The starting design is a 94-residue minibinder. It sits on its target, a toxin-antitoxin system protein from Candidatus Yanofskybacteria (the sequence may be one domain of it), mainly through a loop, a short stretch of its second helix and one face of its long third helix. Computation, not experiment, supplies every structure and every binding outcome described here.

Target sequence: MNKDFNKWHDKKANLHDRGSRVFFHEREVWWCSLGLNIGFEQDGKGFNFARPVLVFKKFNNETFWAIPLTTKVKTGKYWFPVNLEDGVKRTAVLSQLRLADAKRLYQKIGVLDEGQYQKLTEAFIKLCRVK

Starting design sequence: NPEEKKFSVTLKKKDKNGKIVDVPIKATVKNGEEITFELPKEHVRNKILGPKDVMDAGKKMAKEFGLDEKKAVRKGLIALEYTLDEVDEEEEQQ

Predicted complex (target, then binder):
Amino acid sequence: MNKDFNKWHDKKANLHDRGSRVFFHEREVWWCSLGLNIGFEQDGKGFNFARPVLVFKKFNNETFWAIPLTTKVKTGKYWFPVNLEDGVKRTAVLSQLRLADAKRLYQKIGVLDEGQYQKLTEAFIKLCRVK
Amino acid sequence: NPEEKKFSVTLKKKDKNGKIVDVPIKATVKNGEEITFELPKEHVRNKILGPKDVMDAGKKMAKEFGLDEKKAVRKGLIALEYTLDEVDEEEEQQ
Repeated sequence: MNKDFNKWHDKKANLHDRGSRVFFHEREVWWCSLGLNIGFEQDGKGFNFARPVLVFKKFNNETFWAIPLTTKVKTGKYWFPVNLEDGVKRTAVLSQLRLADAKRLYQKIGVLDEGQYQKLTEAFIKLCRVK
Repeated sequence: NPEEKKFSVTLKKKDKNGKIVDVPIKATVKNGEEITFELPKEHVRNKILGPKDVMDAGKKMAKEFGLDEKKAVRKGLIALEYTLDEVDEEEEQQ
């Protein structure tokens, strides 16, 4: 099905024009307006073109690396299971990491505990290794 | 001894053609604690039902049934998350 890029462009302009950003921290999980992207790049869905993301690395009060999450069960080297305190099983899609501005964040879901965050980080580093 | 309460609200929303459609949001509360939302997948797919609608429904249900508002809203947003992922998977398979 064709993507309605025009609707996303309107939403994107509104996000850009926001006067402020939420406070956010590493390991937090947020609904994030990823928008509509190209090919197999991860899209956001629904009214806000959004998907939950992990704040994987925070660089400043504006920008961070986002790793998208899905509730679908995925296995393999590109996927890492995560559990928040809400009891929902989620999978982090390590291969879909992207730079994002916190203006895209609008609803906090929870926080990934330090133990899981360290293991996810190790899995991501393993993907980066050349063999 | 299952105690089950049912919540329903129907929103009036405009579709992409400007036509008014009914958007039912339903939920079941078991034993005052187990909250399960039922969201209309087609209206989620068509970007008619959004997270604000689901949050508002959760708040209304919490008031009506005397439940924790934050918990009700969270359960609604979780249901939306699952529904969005289901729609996403179906689109990948077409």

On the binder's third helix, four acidic residues face basic residues of the target: Glu81 forms a salt bridge with the target's Arg90, Asp85 with Arg51, Asp88 with Lys45 and Arg51, and Glu89 with Lys72. Asp85 also hydrogen-bonds to Thr71. Between these charges, Ile78 and Tyr82 lie against the target's Val88, and Leu84 lies against Trp31. Elsewhere on the binder, Pro51 in the second helix rests on the target's Asn48 and Tyr106, and Lys47, in the loop just before it, rests on Gly46 and Phe49. This design is the first reference; each design below is compared with the reference of the moment.

The first design carries one substitution in the third helix, alanine 72 to valine. Annotation: probably a neutral change, so the reference stays as it is. Neither side chain makes a lasting contact with the target, which fits an outcome close to zero. Small shifts elsewhere, such as Pro51 trading the target's Tyr106 for Trp31, come with no predicted benefit.

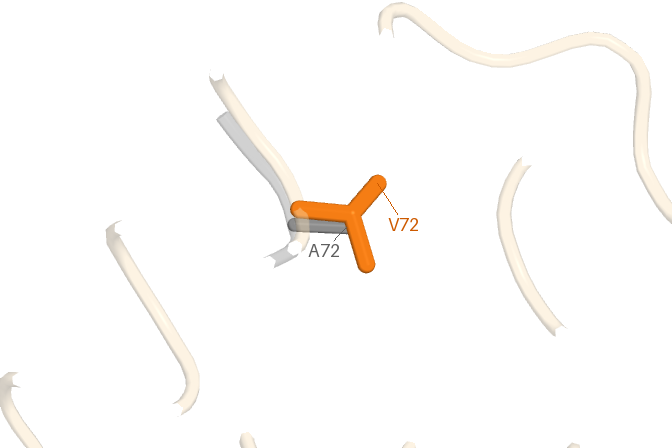
Alanine 72 to valine, with the old side chain in gray and the new one in orange; no target residue is close enough to be drawn in blue. Here and below, any dashes link polar atoms that lie close in one sampled model; the text counts only contacts that most of the models share.

The next design pairs aspartate 85 to glutamine with aspartate 88 to tryptophan. Carrying both, the binder is probably far weaker than the reference, which is kept. The model gives no reliable placement for the new side chains, so only the old contacts can be read. Both aspartates form salt bridges with the target's Arg51, and Asp88 forms another with Lys45. Glutamine and tryptophan are uncharged, and losing two negative charges beside basic residues is a likely reason. The two effects cannot be separated.

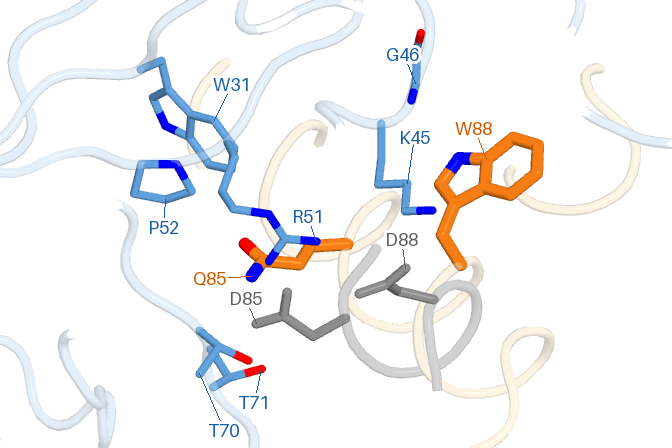
Aspartate 85 to glutamine and aspartate 88 to tryptophan, near the target's Lys45, Arg51 and Thr71.

Three substitutions on the same helix come together here: aspartate 85 to glutamate, glutamate 86 to glutamine and aspartate 88 to tyrosine. Engagement of the target by this variant is predicted to wane severely, and the reference stands. Again the new side chains have no trustworthy position. Glutamate keeps the charge at 85, but tyrosine gives up the one that Asp88 offers to the target's Lys45 and Arg51, which may contribute. Glu86 has only a marginal contact with Lys72 to lose.

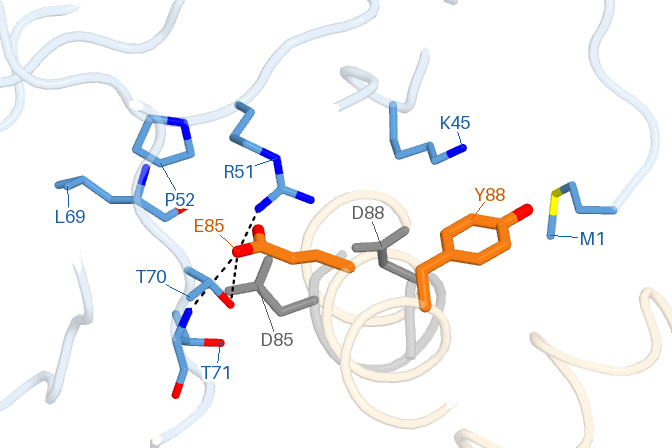
Aspartate 85 to glutamate and aspartate 88 to tyrosine, near the target's Lys45, Arg51 and Thr71.

Attention moves to the loop and the start of the helix's contact face: lysine 47 to arginine, with isoleucine 78 to tryptophan. Annotation: probably a much worse binder, and it is not carried forward. In the reference, Lys47 touches the target's Gly46 and Phe49, while Ile78 touches Asp86 and Val88. The interface is not placed confidently once both change. Tryptophan is much larger than isoleucine and may not fit, but the pairing leaves the blame unassigned.

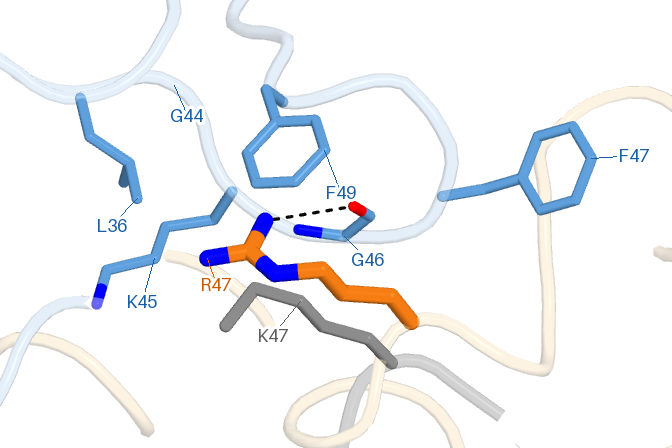
Lysine 47 to arginine, near the target's Lys45, Gly46 and Phe49.

The same loop position now changes alone, lysine 47 to tyrosine. Carrying it, the binder is probably far stronger than the reference, and it becomes the new reference. Lys47 touches only the target's Gly46 and Phe49; Tyr47 keeps both and adds Asp4, Lys7 and Leu36. A large ring with a polar end plausibly suits this mixed patch better than a flexible, positively charged chain. Nearby, the binder's Val44 and Leu49 gain backbone hydrogen bonds with Gly46 and Phe47.

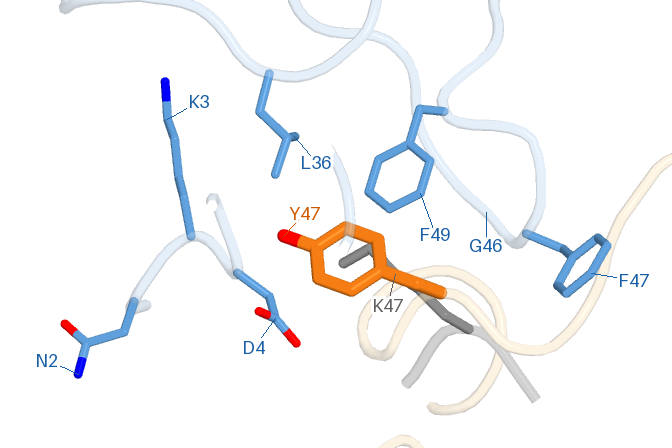
Lysine 47 to tyrosine, near the target's Asp4, Leu36, Gly46 and Phe49.

From that reference, the next design combines tyrosine 47 to leucine, glutamate 86 to aspartate and glutamine 94 to lysine. Engagement of the target by this variant is predicted to wane, and the reference is retained. Leu47 still touches the target's Lys7, Gly46 and Phe49, and its backbone hydrogen-bonds to Lys7, but contact with Asp4 and Leu36 is gone. Leucine's smaller side chain probably covers less of the patch. Asp86 gains a salt bridge with Lys72, which does not rescue the combination, and Lys94 finds no lasting contact.

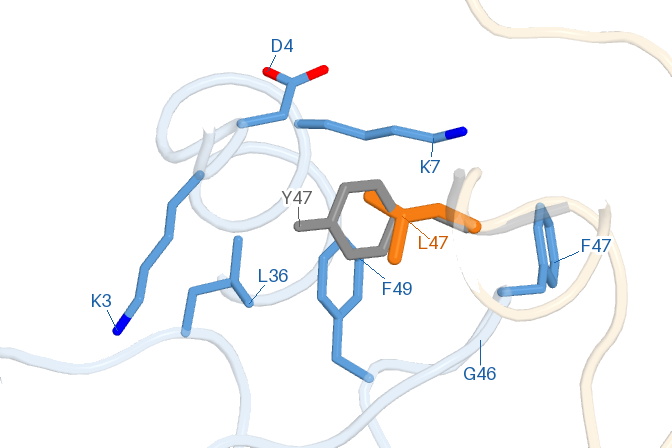
Tyrosine 47 to leucine, near the target's Asp4, Lys7, Leu36 and Phe49.

Another trio follows: lysine 16 to tyrosine, tyrosine 47 to arginine and tyrosine 82 to histidine. Annotation: probably a much worse binder, so the reference is unchanged. Arg47 loses the target's Asp4, Lys7 and Leu36 and ends up close to Lys45, where two positive charges probably repel, even though it hydrogen-bonds to the backbone of Gly44. His82 keeps Thr71 but loses Val88, and Tyr16 settles on Lys7. The individual shares are unknown.

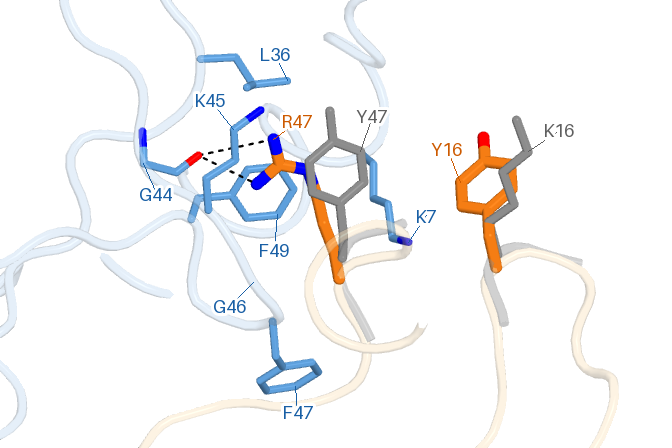
Tyrosine 47 to arginine and lysine 16 to tyrosine, near the target's Lys7, Lys45 and Phe49.

On the third helix, tyrosine 82 to phenylalanine is tried alone. Carrying it, the binder is probably no different from the reference, which remains in place. Both side chains rest on the target's Thr71 and Val88. The ring appears to do the work here, with the hydroxyl adding little.

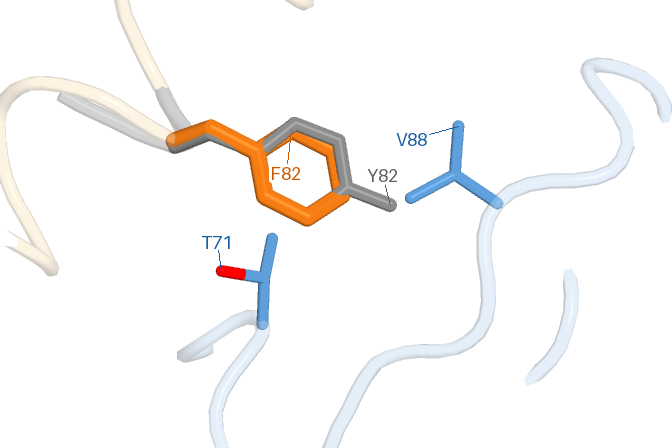
Tyrosine 82 to phenylalanine, near the target's Thr71 and Val88.

Three scattered substitutions come next: glutamate 4 to isoleucine in the first strand, proline 51 to methionine in the second helix and leucine 84 to glutamine in the third. Engagement of the target by this variant is predicted to intensify, and it becomes the new reference. Pro51 touches the target's Trp31 and Tyr106; Met51 keeps both, adds Asn48 and Gln107, and its backbone hydrogen-bonds to Asn48. Gln84 keeps Trp31 and Lys45 and reaches Arg51. Methionine's longer, flexible side chain may account for some of the gain, but the three are never separated, and residue 4 touches nothing on the target.

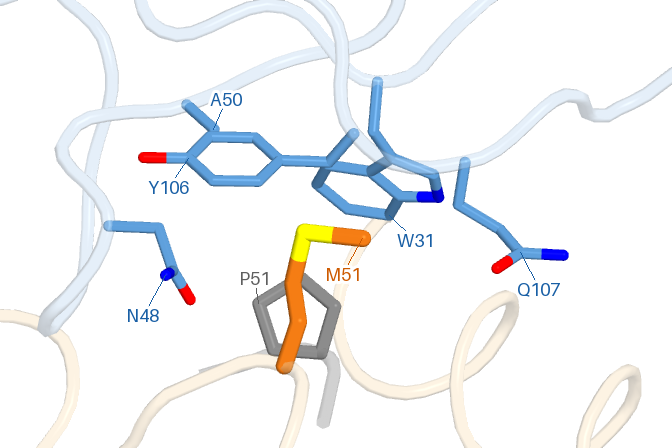
Proline 51 to methionine, near the target's Trp31, Asn48, Tyr106 and Gln107.

The following design joins isoleucine 48 to valine, leucine 77 to isoleucine and tyrosine 82 to lysine. Annotation: probably a neutral change, and the reference is kept. The first two are close exchanges of one greasy side chain for another; Ile77 rests on the target's Trp31, and Val48 stays at the margin of Phe47. Lys82 holds Thr71 but gives up Val88. The similar shapes at 48 and 77 fit a small net effect, though opposing effects could also cancel.

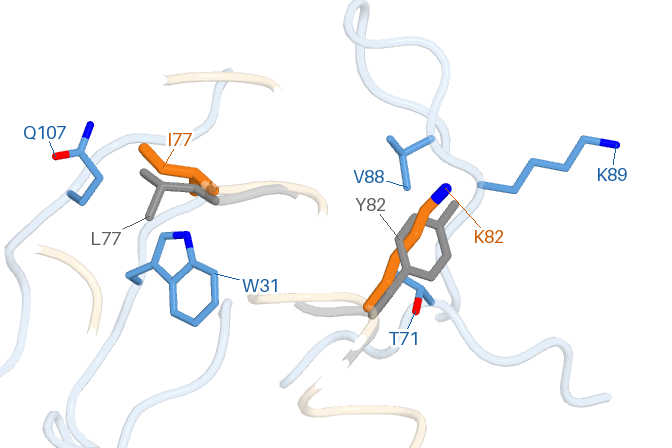
Tyrosine 82 to lysine and leucine 77 to isoleucine, near the target's Trp31, Thr71 and Val88.

In the second helix, methionine 51 to glutamate comes with methionine 55 to leucine. Carrying both, the binder is probably far weaker than the reference, which stays. Glu51 still touches the target's Trp31 and hydrogen-bonds to Asn48, but Tyr106 and Gln107 are lost. A charged side chain is probably a poor replacement for a greasy one against these aromatic rings. Leu55 does touch Gln107, while Tyr47 shifts toward Lys45 and away from Asp4.

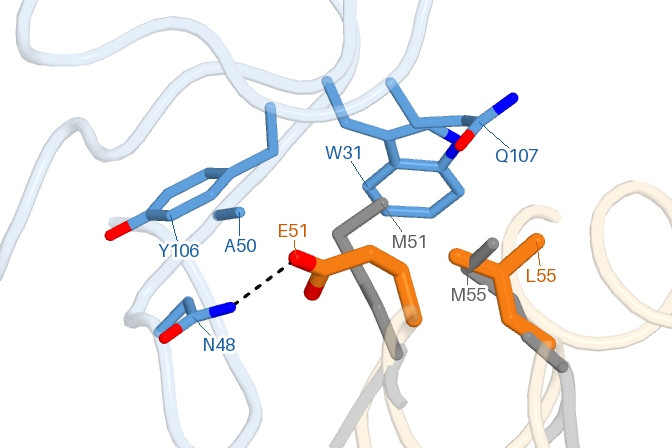
Methionine 51 to glutamate and methionine 55 to leucine, near the target's Trp31, Asn48, Tyr106 and Gln107.

Now tyrosine 47 to phenylalanine is joined by glutamate 81 to aspartate. Engagement of the target by this variant is predicted to wane severely, leaving the reference untouched. No reliable pose shows what replaces the old contacts. Aspartate keeps the charge of Glu81 but is shorter, so it may reach the target's Arg90 less well. Phenylalanine lacks only tyrosine's hydroxyl. This pair alone cannot say which change matters.

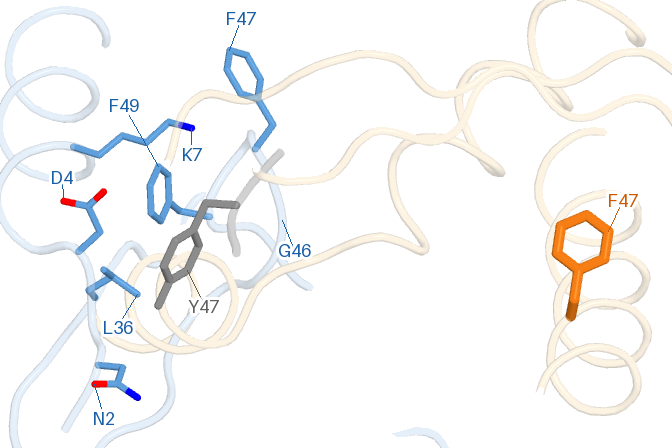
Tyrosine 47 to phenylalanine, laid onto the earlier design's pose, near the target's Asp4, Lys7, Leu36 and Phe49.

Three more substitutions arrive together: isoleucine 48 to phenylalanine, aspartate 85 to alanine and glutamate 89 to proline. Annotation: probably a much worse binder, so nothing is carried forward. This time the altered contacts are visible. Ala85 retains contact with the target's Lys72 but loses the salt bridge with Arg51 and the hydrogen bonds to Thr71, and Pro89 loses the salt bridge with Lys72. The missing negative charges are a likely cause, with no way to divide it between them. Phe48 still has only marginal contacts.

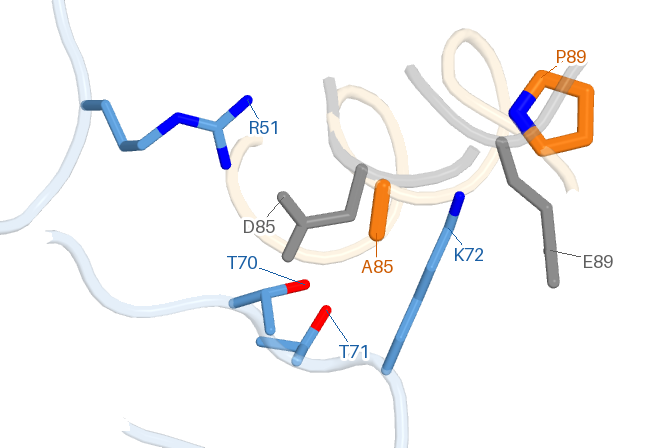
Aspartate 85 to alanine and glutamate 89 to proline, near the target's Arg51, Thr71 and Lys72.

Glutamate 81 to aspartate returns, now beside tyrosine 82 to arginine. Carrying both, the binder is probably far weaker than the reference, which holds its place. The new side chains are not confidently placed. Arginine puts a positive charge close to the one on the target's Arg90, which may be unfavorable, while the shorter Asp81 may also weaken the salt bridge there. Neither is isolated.

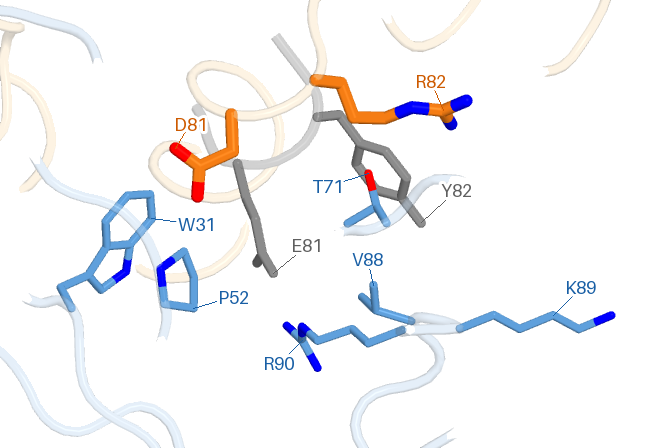
Glutamate 81 to aspartate and tyrosine 82 to arginine, laid onto the earlier design's pose, near the target's Trp31, Thr71, Val88 and Arg90.

The next pair is lysine 16 to leucine and leucine 77 to serine. Engagement of the target by this variant is predicted to wane severely, and the reference remains. Both original residues make only slight contacts, Lys16 with the target's Asp4 and Leu77 with Trp31 and Gln107. Those contacts do not explain so large a drop, and there is no dependable pose to consult.

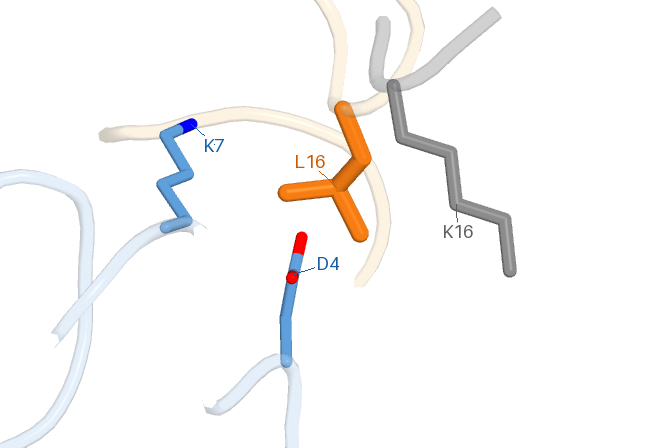
Lysine 16 to leucine, laid onto the earlier design's pose, near the target's Asp4 and Lys7.

Two third-helix positions then change to the same residue: lysine 71 to phenylalanine and tyrosine 82 to phenylalanine. Annotation: probably a better binder, and it becomes the new reference. Phe82 keeps the target's Thr71 and Val88, just as Tyr82 does, and that substitution alone is predicted neutral in an earlier reference. This hints that Phe71 matters, but it touches nothing on the target, so the contacts do not explain the gain.

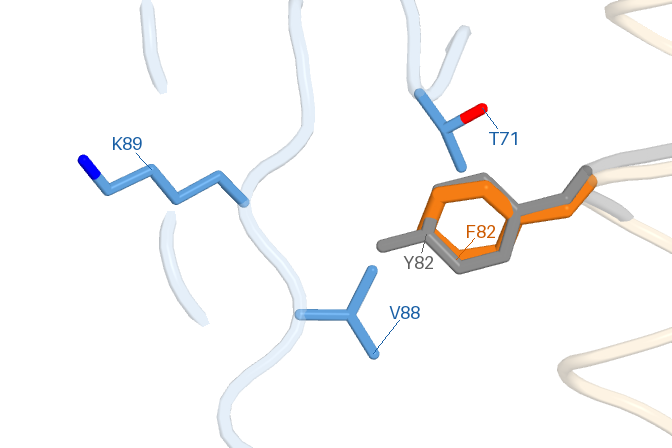
Tyrosine 82 to phenylalanine, near the target's Thr71, Val88 and Lys89.

Tyrosine 47 to phenylalanine is now tested by itself. Carrying it, the binder is probably far weaker than the reference, which is kept. Tyr47 touches the target's Asp4, Leu36, Gly46 and Phe49, and its backbone hydrogen-bonds to Lys7. Only a hydroxyl is removed, so its polarity seems to matter, yet no listed contact shows how, and the variant's own pose is unreliable.

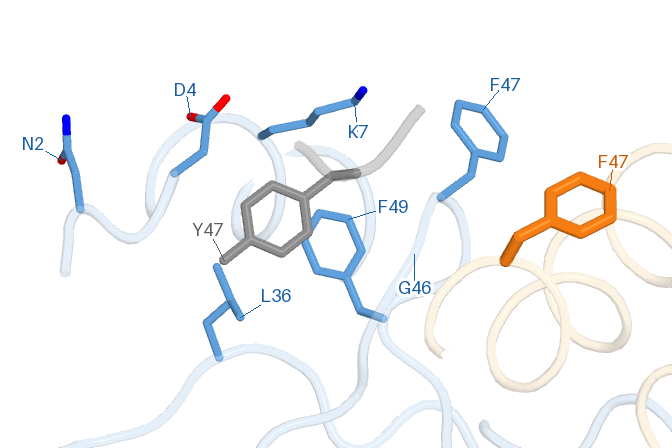
Tyrosine 47 to phenylalanine, laid onto the earlier design's pose, near the target's Asp4, Lys7, Leu36 and Phe49.

The same residue is then changed from tyrosine 47 to lysine. Engagement of the target by this variant is predicted to wane severely, and the reference stands. Lys47 keeps the target's Gly46 and Phe49 but loses Asp4, Leu36 and the backbone hydrogen bond to Lys7. It also sits near Lys45, where like charges probably repel.

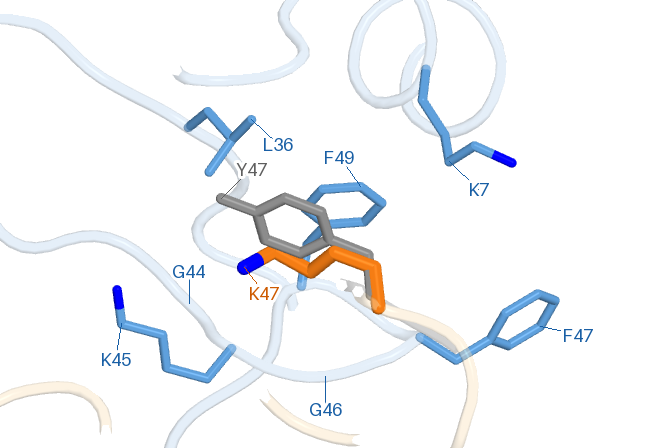
Tyrosine 47 to lysine, near the target's Lys7, Leu36, Lys45 and Phe49.

The best design overall is therefore the one that adds phenylalanine at 71 and 82. It is predicted to bind far better than the starting design, from which it differs at six positions: Ile4, Tyr47, Met51, Phe71, Phe82 and Gln84.

Final design sequence: NPEIKKFSVTLKKKDKNGKIVDVPIKATVKNGEEITFELPKEHVRNYILGMKDVMDAGKKMAKEFGLDEKFAVRKGLIALEFTQDEVDEEEEQQ

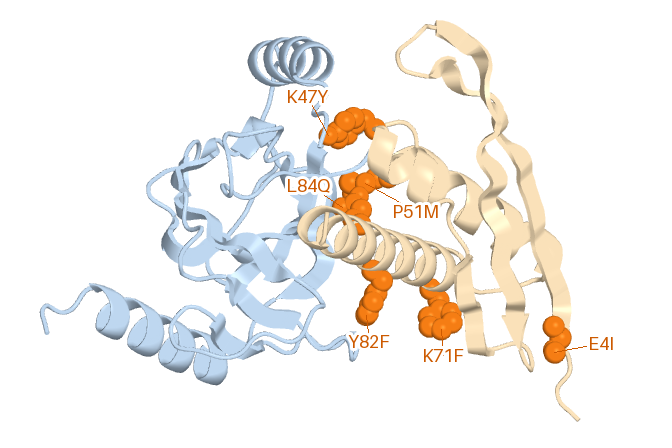
The whole final complex, with the target in pale blue, the binder in pale orange and the side chains that differ from the start as orange spheres.

What does this target want from a binder? The clearest answer is at position 47, where the predictions favor tyrosine: a broad ring with a polar end, lying over the target's Asp4, Leu36, Gly46 and Phe49. Phenylalanine and lysine each fare far worse alone, and arginine and leucine fare worse in combinations. A positive charge here is best avoided, since the target's Lys45 is close.

Along the third helix, the predictions favor acidic side chains facing the target's basic ones: Glu81 toward Arg90, Asp85 toward Arg51, Asp88 toward Lys45 and Arg51, and Glu89 toward Lys72. Every design that alters one of these four is predicted far worse, although always with other substitutions present, so no single residue's share is known. Keeping the charge while changing the length, as at 81 and 85, is no evident safeguard.

Position 82 is more forgiving. Tyrosine and phenylalanine are predicted equivalent, and lysine is tolerated in a neutral combination; histidine and arginine appear only in poor ones. Against the target's Trp31 and Tyr106, a flexible, greasy methionine at 51 looks favorable and glutamate looks risky, though both come with companions. Glutamine at 84 belongs to the same improved combination as Met51, so its own value stays open. So does that of Phe71, a reminder that a residue can accompany a predicted gain without touching the target.